A phenylalanine on a helix, flanked by other hydrophobic side chains, was the most distinctive residue of the site on the target, a BTB domain-containing protein from Endopterygota. The binder was a 118-residue nanobody. All structures and effects described here were predicted by a model, and though plausible, none was verified by experiment.

Target sequence: MSSQHYCLRWNNYQDNMTSVFHELLQTEAFVDVTLACNDVSLKAHKVVLSACSSYFQKLLMENPCKHPTIIMPQDVCFGDLKFIIDFVYKGEIDVSQAELELSGPE

Starting nanobody: QVQLVESGGGLVQPGGSLRLSCAASGFTSSRYEVNWYRQVPGQGLEWVTSILLIFLPHYADSVKGRFTVSRDNPKSTVSLQMNSLKPEDTGVYYCMALDLGPKPSYHWGQGTQVTVSS

Structure prediction before any mutation:
């Protein structure tokens, strides 16, 4: 007879984690990297950026400083850094997702 | 005035490849996420892939490993390389840009037909 194992799952784990990380971003709690673009800067978390971007993962692994400042590439500097990073942390933006899908192309 | 124009669709045999292109104009920044959707006749839209700047692209399970999205911000274009095409990939492929500004907005292209059949 094979033994049976059960996997207990924390409901809403992913939503809870992203919500907390986003809150930590907004309050600048536990931040360990500064992103600089033109005349603006934003503090963020190395682990979140590395999980979302192989570019950041490589840069942060190659720069082991406790709180590095990263000059953002021009591709990312087109636009408000704050809104981009906020979207990256949340994985969503309030545009009424149901209307977006139902509206479709023209 | 934002416009998105898809191109590169066509007829291809199963197992073949196509490369779609989405040309964007009228954006003042690269602060937008580009999405590819496809529509099979008689069904709703299906999300295929998303790409934002230098962040990791995301893919629907049905296309992972076969499709690769890439973005060339200086040229304001996004490409979708579709390999190992199957008949179920047949549909009209649309690109959509989600502007991430303080007043989020979205913009659709006109679509390009992809047909996979022998």
């Amino acid at each position: 007879m094979s033994s049976q194992h059960y996997c207990l799952r924390w409901n809403n784990y992913q939503d809870n984690m992203t919500s907390v990380f986003h809150e930590l971003l907004q309050t600048e709690a536990f931040v360990d990297v500064t992103l600089a673009c033109n005349d603006v800067s934003l503090k963020a978390h190395k682990v979140v950026l590395s999980a979302c971007s192989s570019y950041f993962q490589k840069l942060l692994m190659e720069n082991p400083c406790k709180h590095p400042t990263i000059i953002m590439p021009q591709d990312v500097c087109f636009g408000d850094l704050k809104f981009i990073i906020d979207f990256v942390y949340k994985g969503e933006i309030d545009v009424s997702q149901a209307e977006l899908e139902l509206s479709g192309p023209e | 005035q934002v416009q998105l124009v898809e191109s590169g669709g066509g007829l291809v045999q199963p197992g073949g490849s196509l490369r779609l292109s989405c040309a964007a104009s009228g954006f003042t920044s690269s602060r937008y996420e580009v999405n590819w959707y496809r529509q099979v006749p008689g069904q709703g839209l299906e999300w295929v892939t998303s790409i934002l700047l230098i962040f990791l692209p995301h893919y629907a399970d049905s296309v992972k490993g076969r499709f690769t999205v890439s973005r060339d911000n200086p040229k304001s274009t996004v490409s979708l390389q579709m390999n190992s095409l199957k008949p179920e990939d047949t549909g009209v492929y649309y690109c959509m840009a989600l502007d991430l500004g303080p007043k989020p907005s979205y913009h659709w292209g006109q679509g390009t037909q992809v047909t996979v059949s022998s």

Residues were numbered sequentially along each chain, without an antibody scheme. Each step edited the template, meaning the best design so far.

Step 1 changed leucine 56 to threonine in CDR2, and the variant underperformed in silico. Neither it nor the starting design could be placed reliably on the target, so contacts offered no explanation.

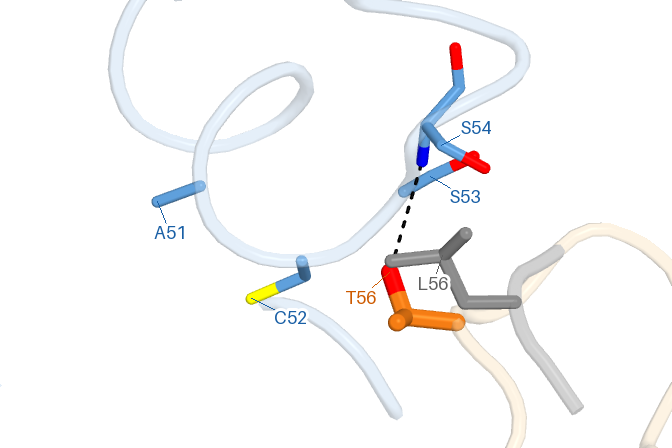
Leucine 56 to threonine, with the old side chain gray, the new one orange, and target Ala51, Cys52, Ser53 and Ser54 blue. The close-ups each come from a single predicted structure, whose polar contacts are dashed; a bond that most other predictions lack is treated as absent in the text.

Step 2, proline 104 to phenylalanine in CDR3, came out behind in the prediction. The binding geometry remained uncertain, and the starting design stayed the template.

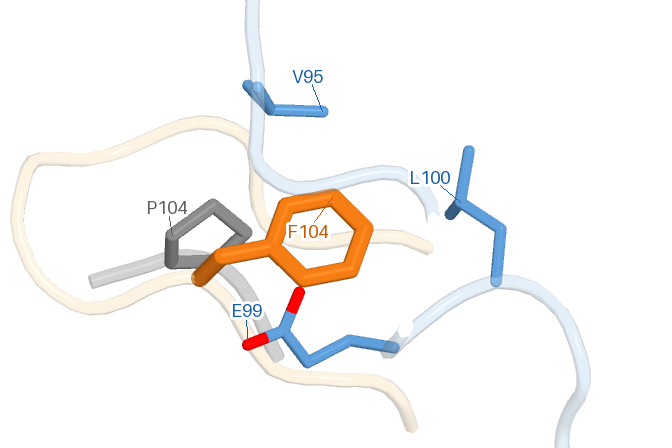
Proline 104 to phenylalanine near target Val95, Glu99 and Leu100, with the old binder overlaid on the new pose.

Step 3 changed serine 30 to asparagine in CDR1 and was predicted to improve binding. The nanobody now took a definite position, with Asn30 grazing target Asp75 and Asp80. A neutral amide may have suited this acidic patch, though such light contact hardly explained the gain. Asn30 entered the template.

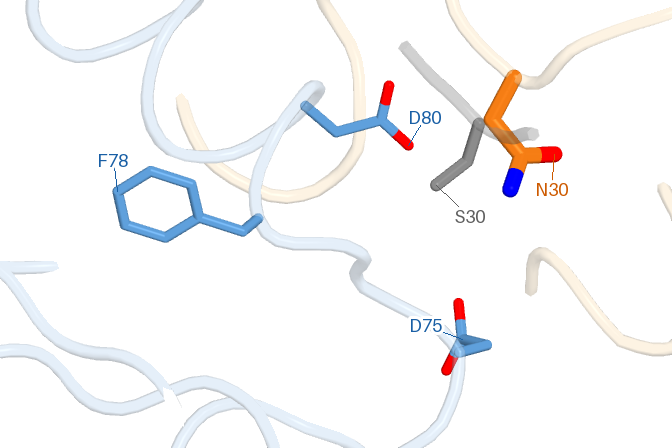
Serine 30 to asparagine beside target Asp75, Phe78 and Asp80.

In step 4, tyrosine 106 to glycine in CDR3 underperformed badly in silico. Tyr106 had rested against target Leu102 and hydrogen-bonded to target Ser103. Glycine left no side chain to pack there, and the complex lost its defined arrangement.

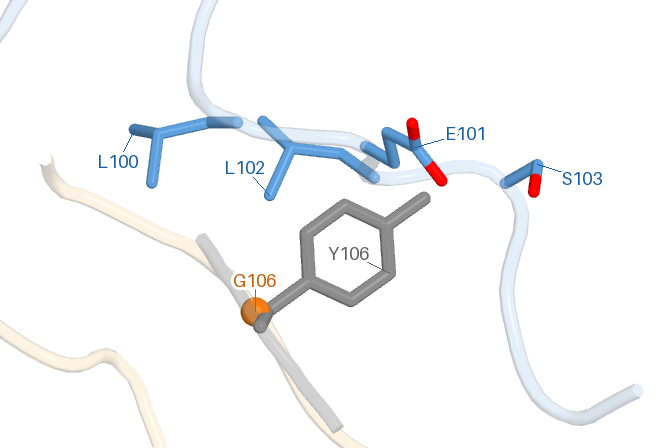
Tyrosine 106 to glycine beside target Leu100, Glu101, Leu102 and Ser103.

Step 5 combined leucine 53 to glycine, aspartate 99 to serine and serine 105 to aspartate, and came out far behind in the prediction, with no reliable placement. Leu53 had lain against target Asp80 and Ile84, while Asp99 had no lasting partner and Ser105 only brushed target Leu100. Lost leucine packing was a plausible cause, but the edits could not be separated.

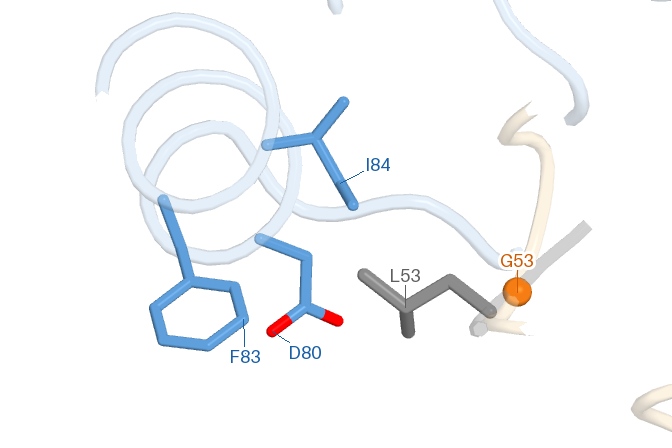
Leucine 53 to glycine near target Asp80, Phe83 and Ile84, with the variant overlaid on the earlier pose.

Step 6 changed leucine 52 to lysine, leucine 53 to tryptophan and leucine 98 to isoleucine, which together were predicted to impair binding severely. Leu52 had covered target Phe83, Ile84 and Phe87, Leu53 had met target Asp80 and Ile84, and Leu98 had met target Leu100. No clear pose survived, perhaps because a charge and a bulky ring had entered a largely hydrophobic contact.

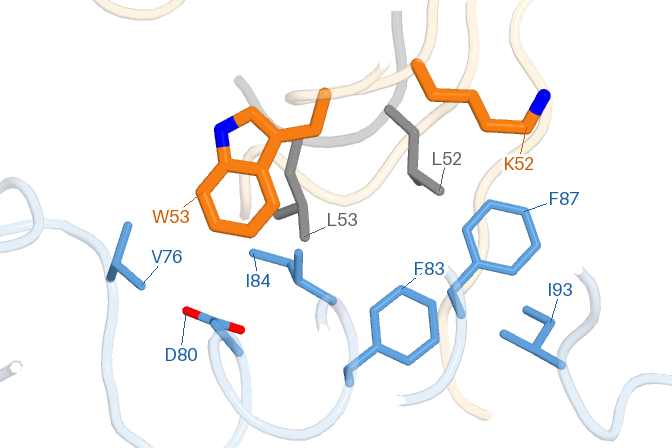
Leucine 52 to lysine and leucine 53 to tryptophan among target Asp80, Phe83, Ile84 and Phe87.

Tyrosine 106 to asparagine, step 7, fell far behind in the prediction and left the docking unresolved. Asparagine could form hydrogen bonds but lacked the ring, which suggested that the tyrosine's packing against target Leu102 had mattered.

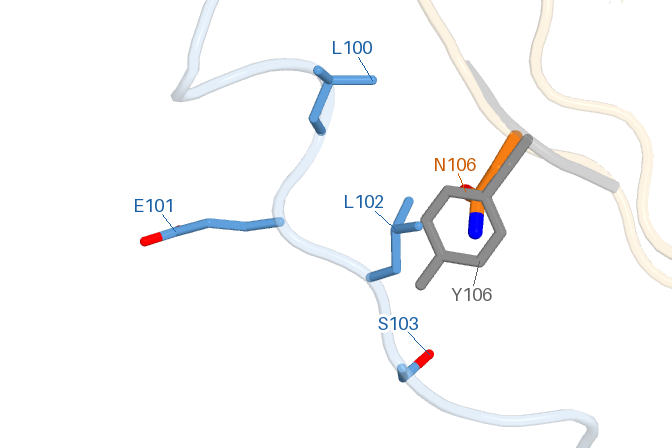
Tyrosine 106 to asparagine beside target Leu100 through Ser103.

Step 8, asparagine 30 to arginine, greatly underperformed in silico. Although a positive charge might have complemented target Asp75 and Asp80, the nanobody no longer settled in one place. Arginine may have been too long for this position.

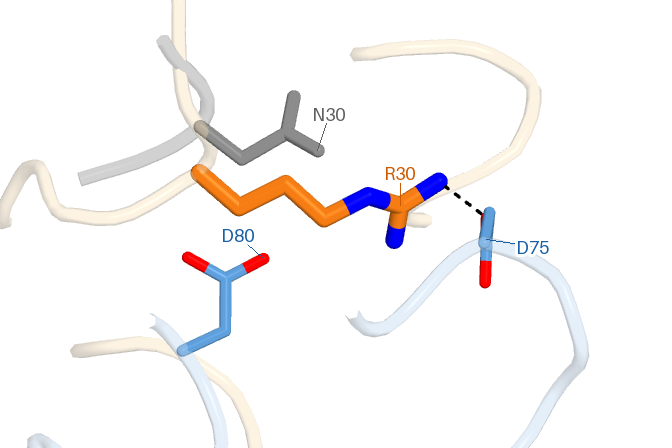
Asparagine 30 to arginine near target Asp75 and Asp80.

Step 9 changed leucine 56 to asparagine and came out ahead in the prediction. Leu56 had leaned on target Ser53, Ile84, Phe87 and Val88. In a shifted pose, Asn56 sat against target Cys52 and Ser53, formed a backbone-to-backbone hydrogen bond with that cysteine, and hydrogen-bonded to both the backbone and side chain of target Ser54.

Elsewhere, binder Glu33 reached target Phe87, and binder Ile54 gained packing on target Phe56 and a backbone hydrogen bond to target Ser53. Binder Arg31 lost its bond to target Gly79, and binder Leu52 left target Phe83 and Ile84. The new polar network apparently outweighed these losses, and Asn56 was carried forward.

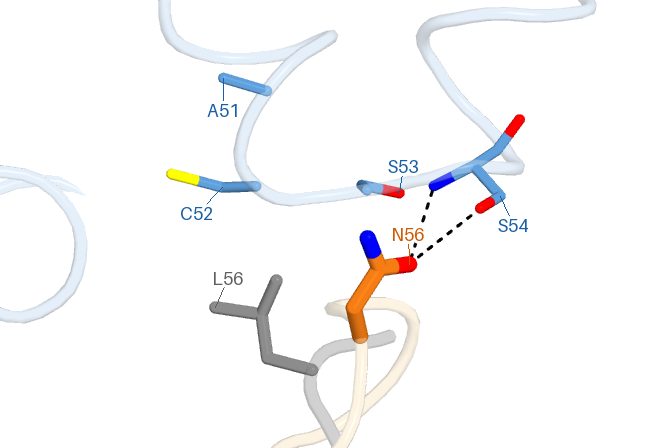
Leucine 56 to asparagine near target Ala51 through Ser54, with the old binder overlaid on the new pose.

Step 10 joined glycine 101 to glutamine, serine 105 to glycine and tyrosine 106 to phenylalanine, and was predicted to impair binding sharply. Gly101 had skimmed target Phe83, Ser105 had skimmed target Val95 and Glu99, and Tyr106 had rested on target Val95 and Leu100. The variant had no dependable pose, and no single edit could be blamed.

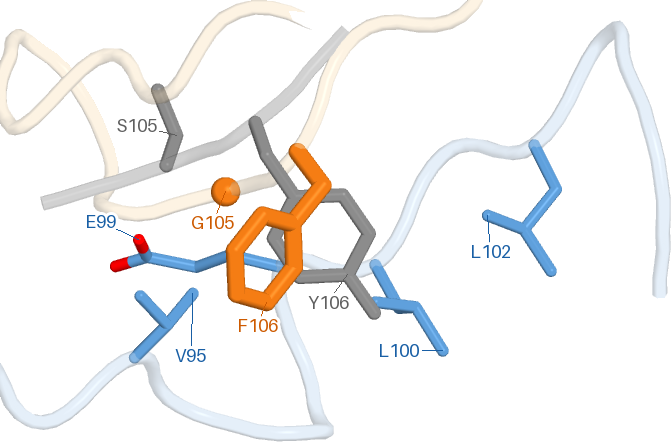
Tyrosine 106 to phenylalanine and serine 105 to glycine near target Val95, Glu99, Leu100 and Leu102, overlaid on the earlier pose.

In step 11, isoleucine 54 to phenylalanine outperformed the template in silico. Phe54 kept the backbone bond to target Ser53 and the packing on target Tyr55 and Phe56, and also reached target Met72, Pro73 and Val76. The larger ring probably filled this hydrophobic patch better.

Binder Phe55 gained target Leu49 and Ile85, and binder Leu52 regained target Ile84. Binder Leu53, Asn73 and Leu98 gave up interactions with target Ile84, Asp75 and Phe87, respectively. Phe54 joined the template.

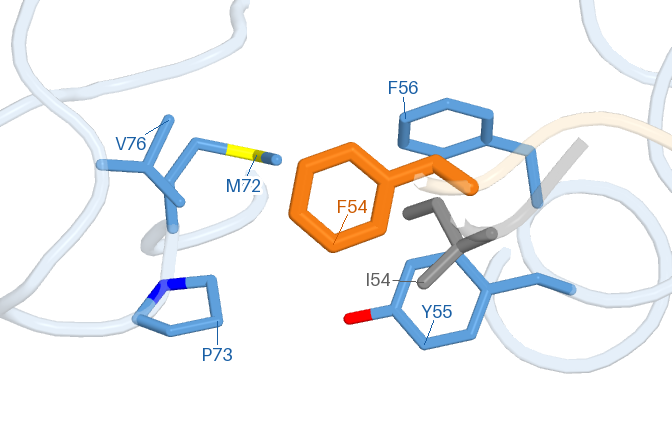
Isoleucine 54 to phenylalanine among target Tyr55, Phe56, Met72, Pro73 and Val76.

Step 12, aspartate 99 to serine alone, came out behind in the prediction. Asp99 had only grazed target Ile93, and serine made no persistent contact, too small a difference to explain the result.

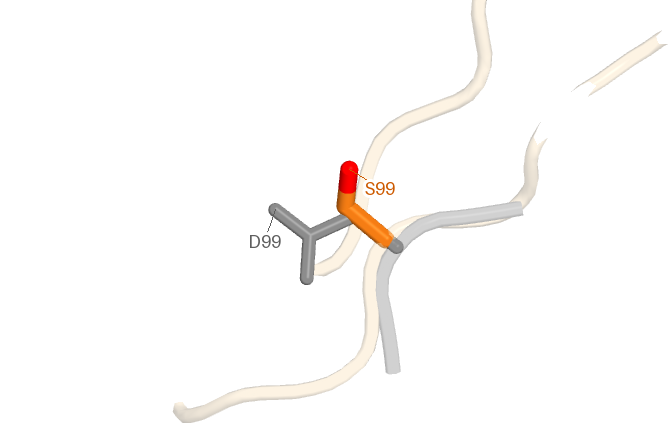
Aspartate 99 to serine, with no target residue close enough to draw.

With asparagine 56 to serine, step 13 underperformed by a wide margin in silico. Serine kept the bonds to the backbones of target Cys52 and Ser54, but lost the bond to the Ser54 side chain and the packing on target Cys52 and Ser53. It was probably too short to complete the network.

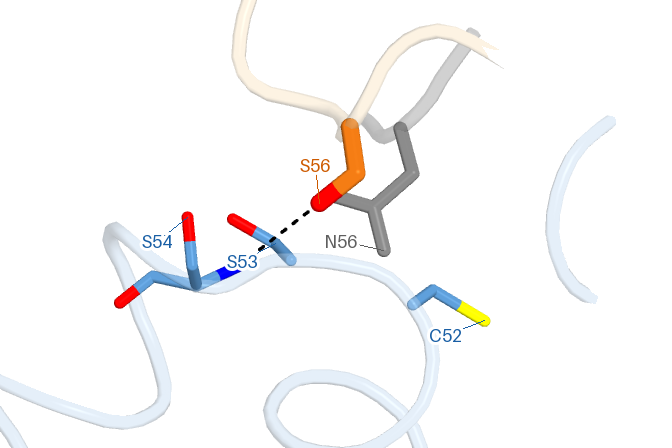
Asparagine 56 to serine beside target Cys52, Ser53 and Ser54.

Step 14 changed asparagine 30 to histidine, phenylalanine 54 to isoleucine and asparagine 56 to leucine, and was predicted to impair binding greatly. In the template, Asn30 had hydrogen-bonded to the backbone of target Asp75 and, through its own backbone, to target Asp80. His30 merely brushed both. Ile54 retained only target Tyr55 and Pro73, and Leu56 traded the polar network for its earlier packing. The pose shifted, and renewed contacts at binder Arg31 and Leu53 evidently did not compensate.

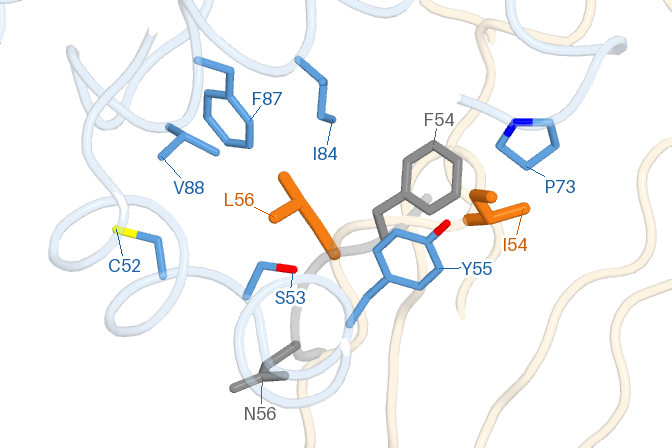
Phenylalanine 54 to isoleucine and asparagine 56 to leucine near target Ser53, Tyr55, Pro73, Ile84, Phe87 and Val88.

Leucine 53 to phenylalanine, step 15, came out far behind in the prediction. The ring pressed against target Val76 and Ile84, which leucine had scarcely reached, and binder Tyr106 gained a bond to the backbone of target Glu101. However, binder Phe55 lost target Leu49 and Ile85, suggesting that the added bulk unseated a more valuable neighbor.

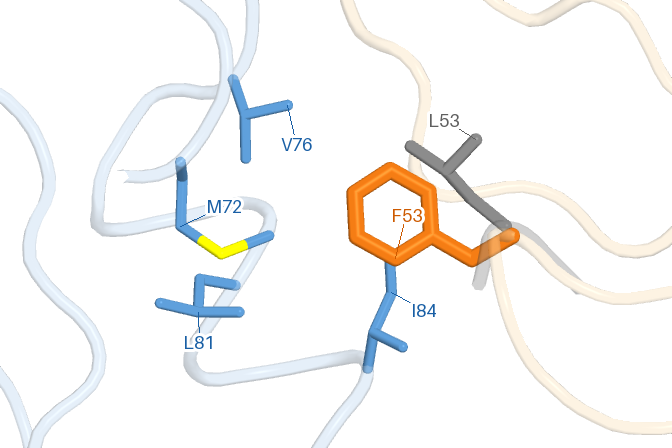
Leucine 53 to phenylalanine among target Met72, Val76, Leu81 and Ile84.

Step 16 combined asparagine 30 to tyrosine, arginine 31 to phenylalanine and phenylalanine 55 to valine, and heavily underperformed in silico, without a credible pose. Asn30 had supplied hydrogen bonds, Arg31 a salt bridge to target Asp80, and Phe55 broad packing that included target Leu49, Phe56, Ile84, Ile85 and Val88. Any of these losses could have contributed.

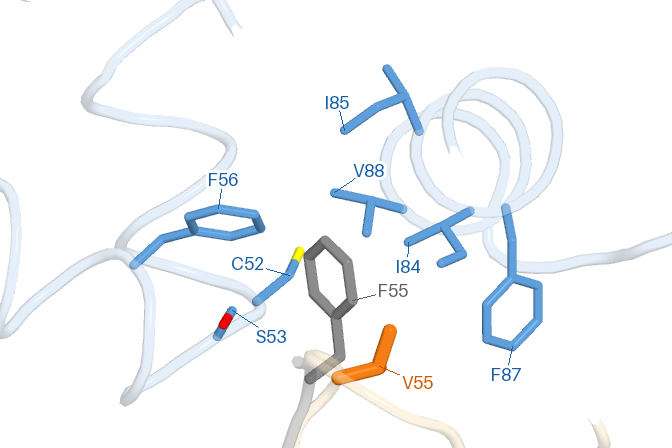
Phenylalanine 55 to valine among target Cys52, Phe56, Ile84, Ile85 and Val88.

Step 17 changed glutamate 33 to leucine, histidine 58 to glutamine and lysine 103 to arginine, and was predicted to improve binding. Leu33 lay against target Phe87 as glutamate had, but offered the ring a nonpolar partner. Arg103 formed a salt bridge with target Glu99, where lysine had made no stable contact. Neither residue at binder position 58 held on to the target. The credit could not be divided, and all three edits entered the template.

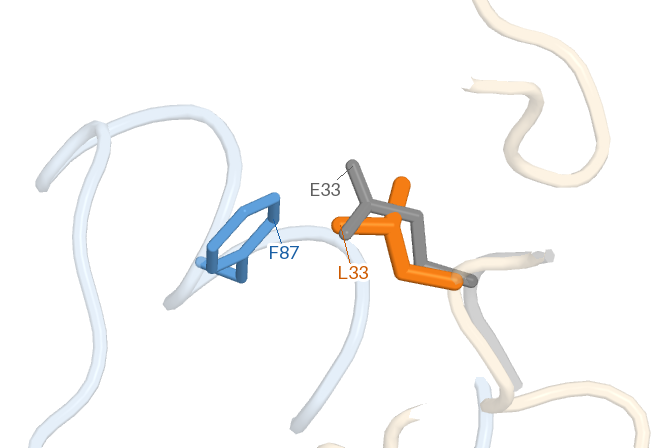
Glutamate 33 to leucine beside target Phe87.

In step 18, asparagine 30 to serine, leucine 53 to alanine and asparagine 56 to leucine together came out far behind in the prediction. Ser30 lost the bonds to target Asp75 and Asp80, and Ala53 fell short of target Ile84. Leu56 kept its contacts with target Cys52 and Ser53 but made no bonds to target Ser54. New packing of binder Pro104 on target Asp94 apparently could not offset this.

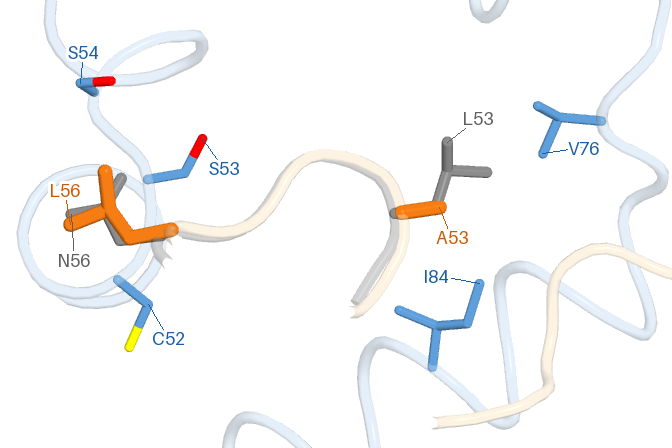
Asparagine 56 to leucine and leucine 53 to alanine near target Cys52, Ser53, Ser54, Val76 and Ile84.

The template from step 17 was the best design overall, carrying Asn30, Leu33, Phe54, Asn56, Gln58 and Arg103. It far outperformed the start in silico, and its interface was predicted with moderate confidence.

Final nanobody: QVQLVESGGGLVQPGGSLRLSCAASGFTSNRYLVNWYRQVPGQGLEWVTSILLFFNPQYADSVKGRFTVSRDNPKSTVSLQMNSLKPEDTGVYYCMALDLGPRPSYHWGQGTQVTVSS

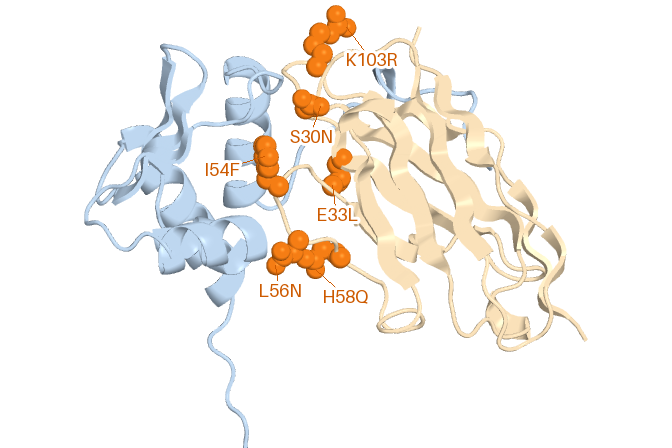
The final complex, with the target pale blue, the binder pale orange, and side chains that differ from the start as orange spheres.

The predictions favored a binder anchored through CDR2. Aromatic Phe54 and Phe55 covered the hydrophobic surface around target Phe56, and the Asn56 amide bonded to target Ser54. Leucines at binder positions 33, 52 and 53 covered target Ile84 and Phe87. The target's acidic residues were met by a compact amide at binder position 30 and arginines at 31 and 103, while binder Tyr106 lay along target Val95 and Leu100. Single edits supported Asn30, Leu53, Phe54, Asn56, Asp99 and Tyr106, whereas the other preferences rested on contacts and combined edits. The predictions disfavored extra bulk at binder position 53, arginine at 30, serine or leucine at 56, and small side chains at 106.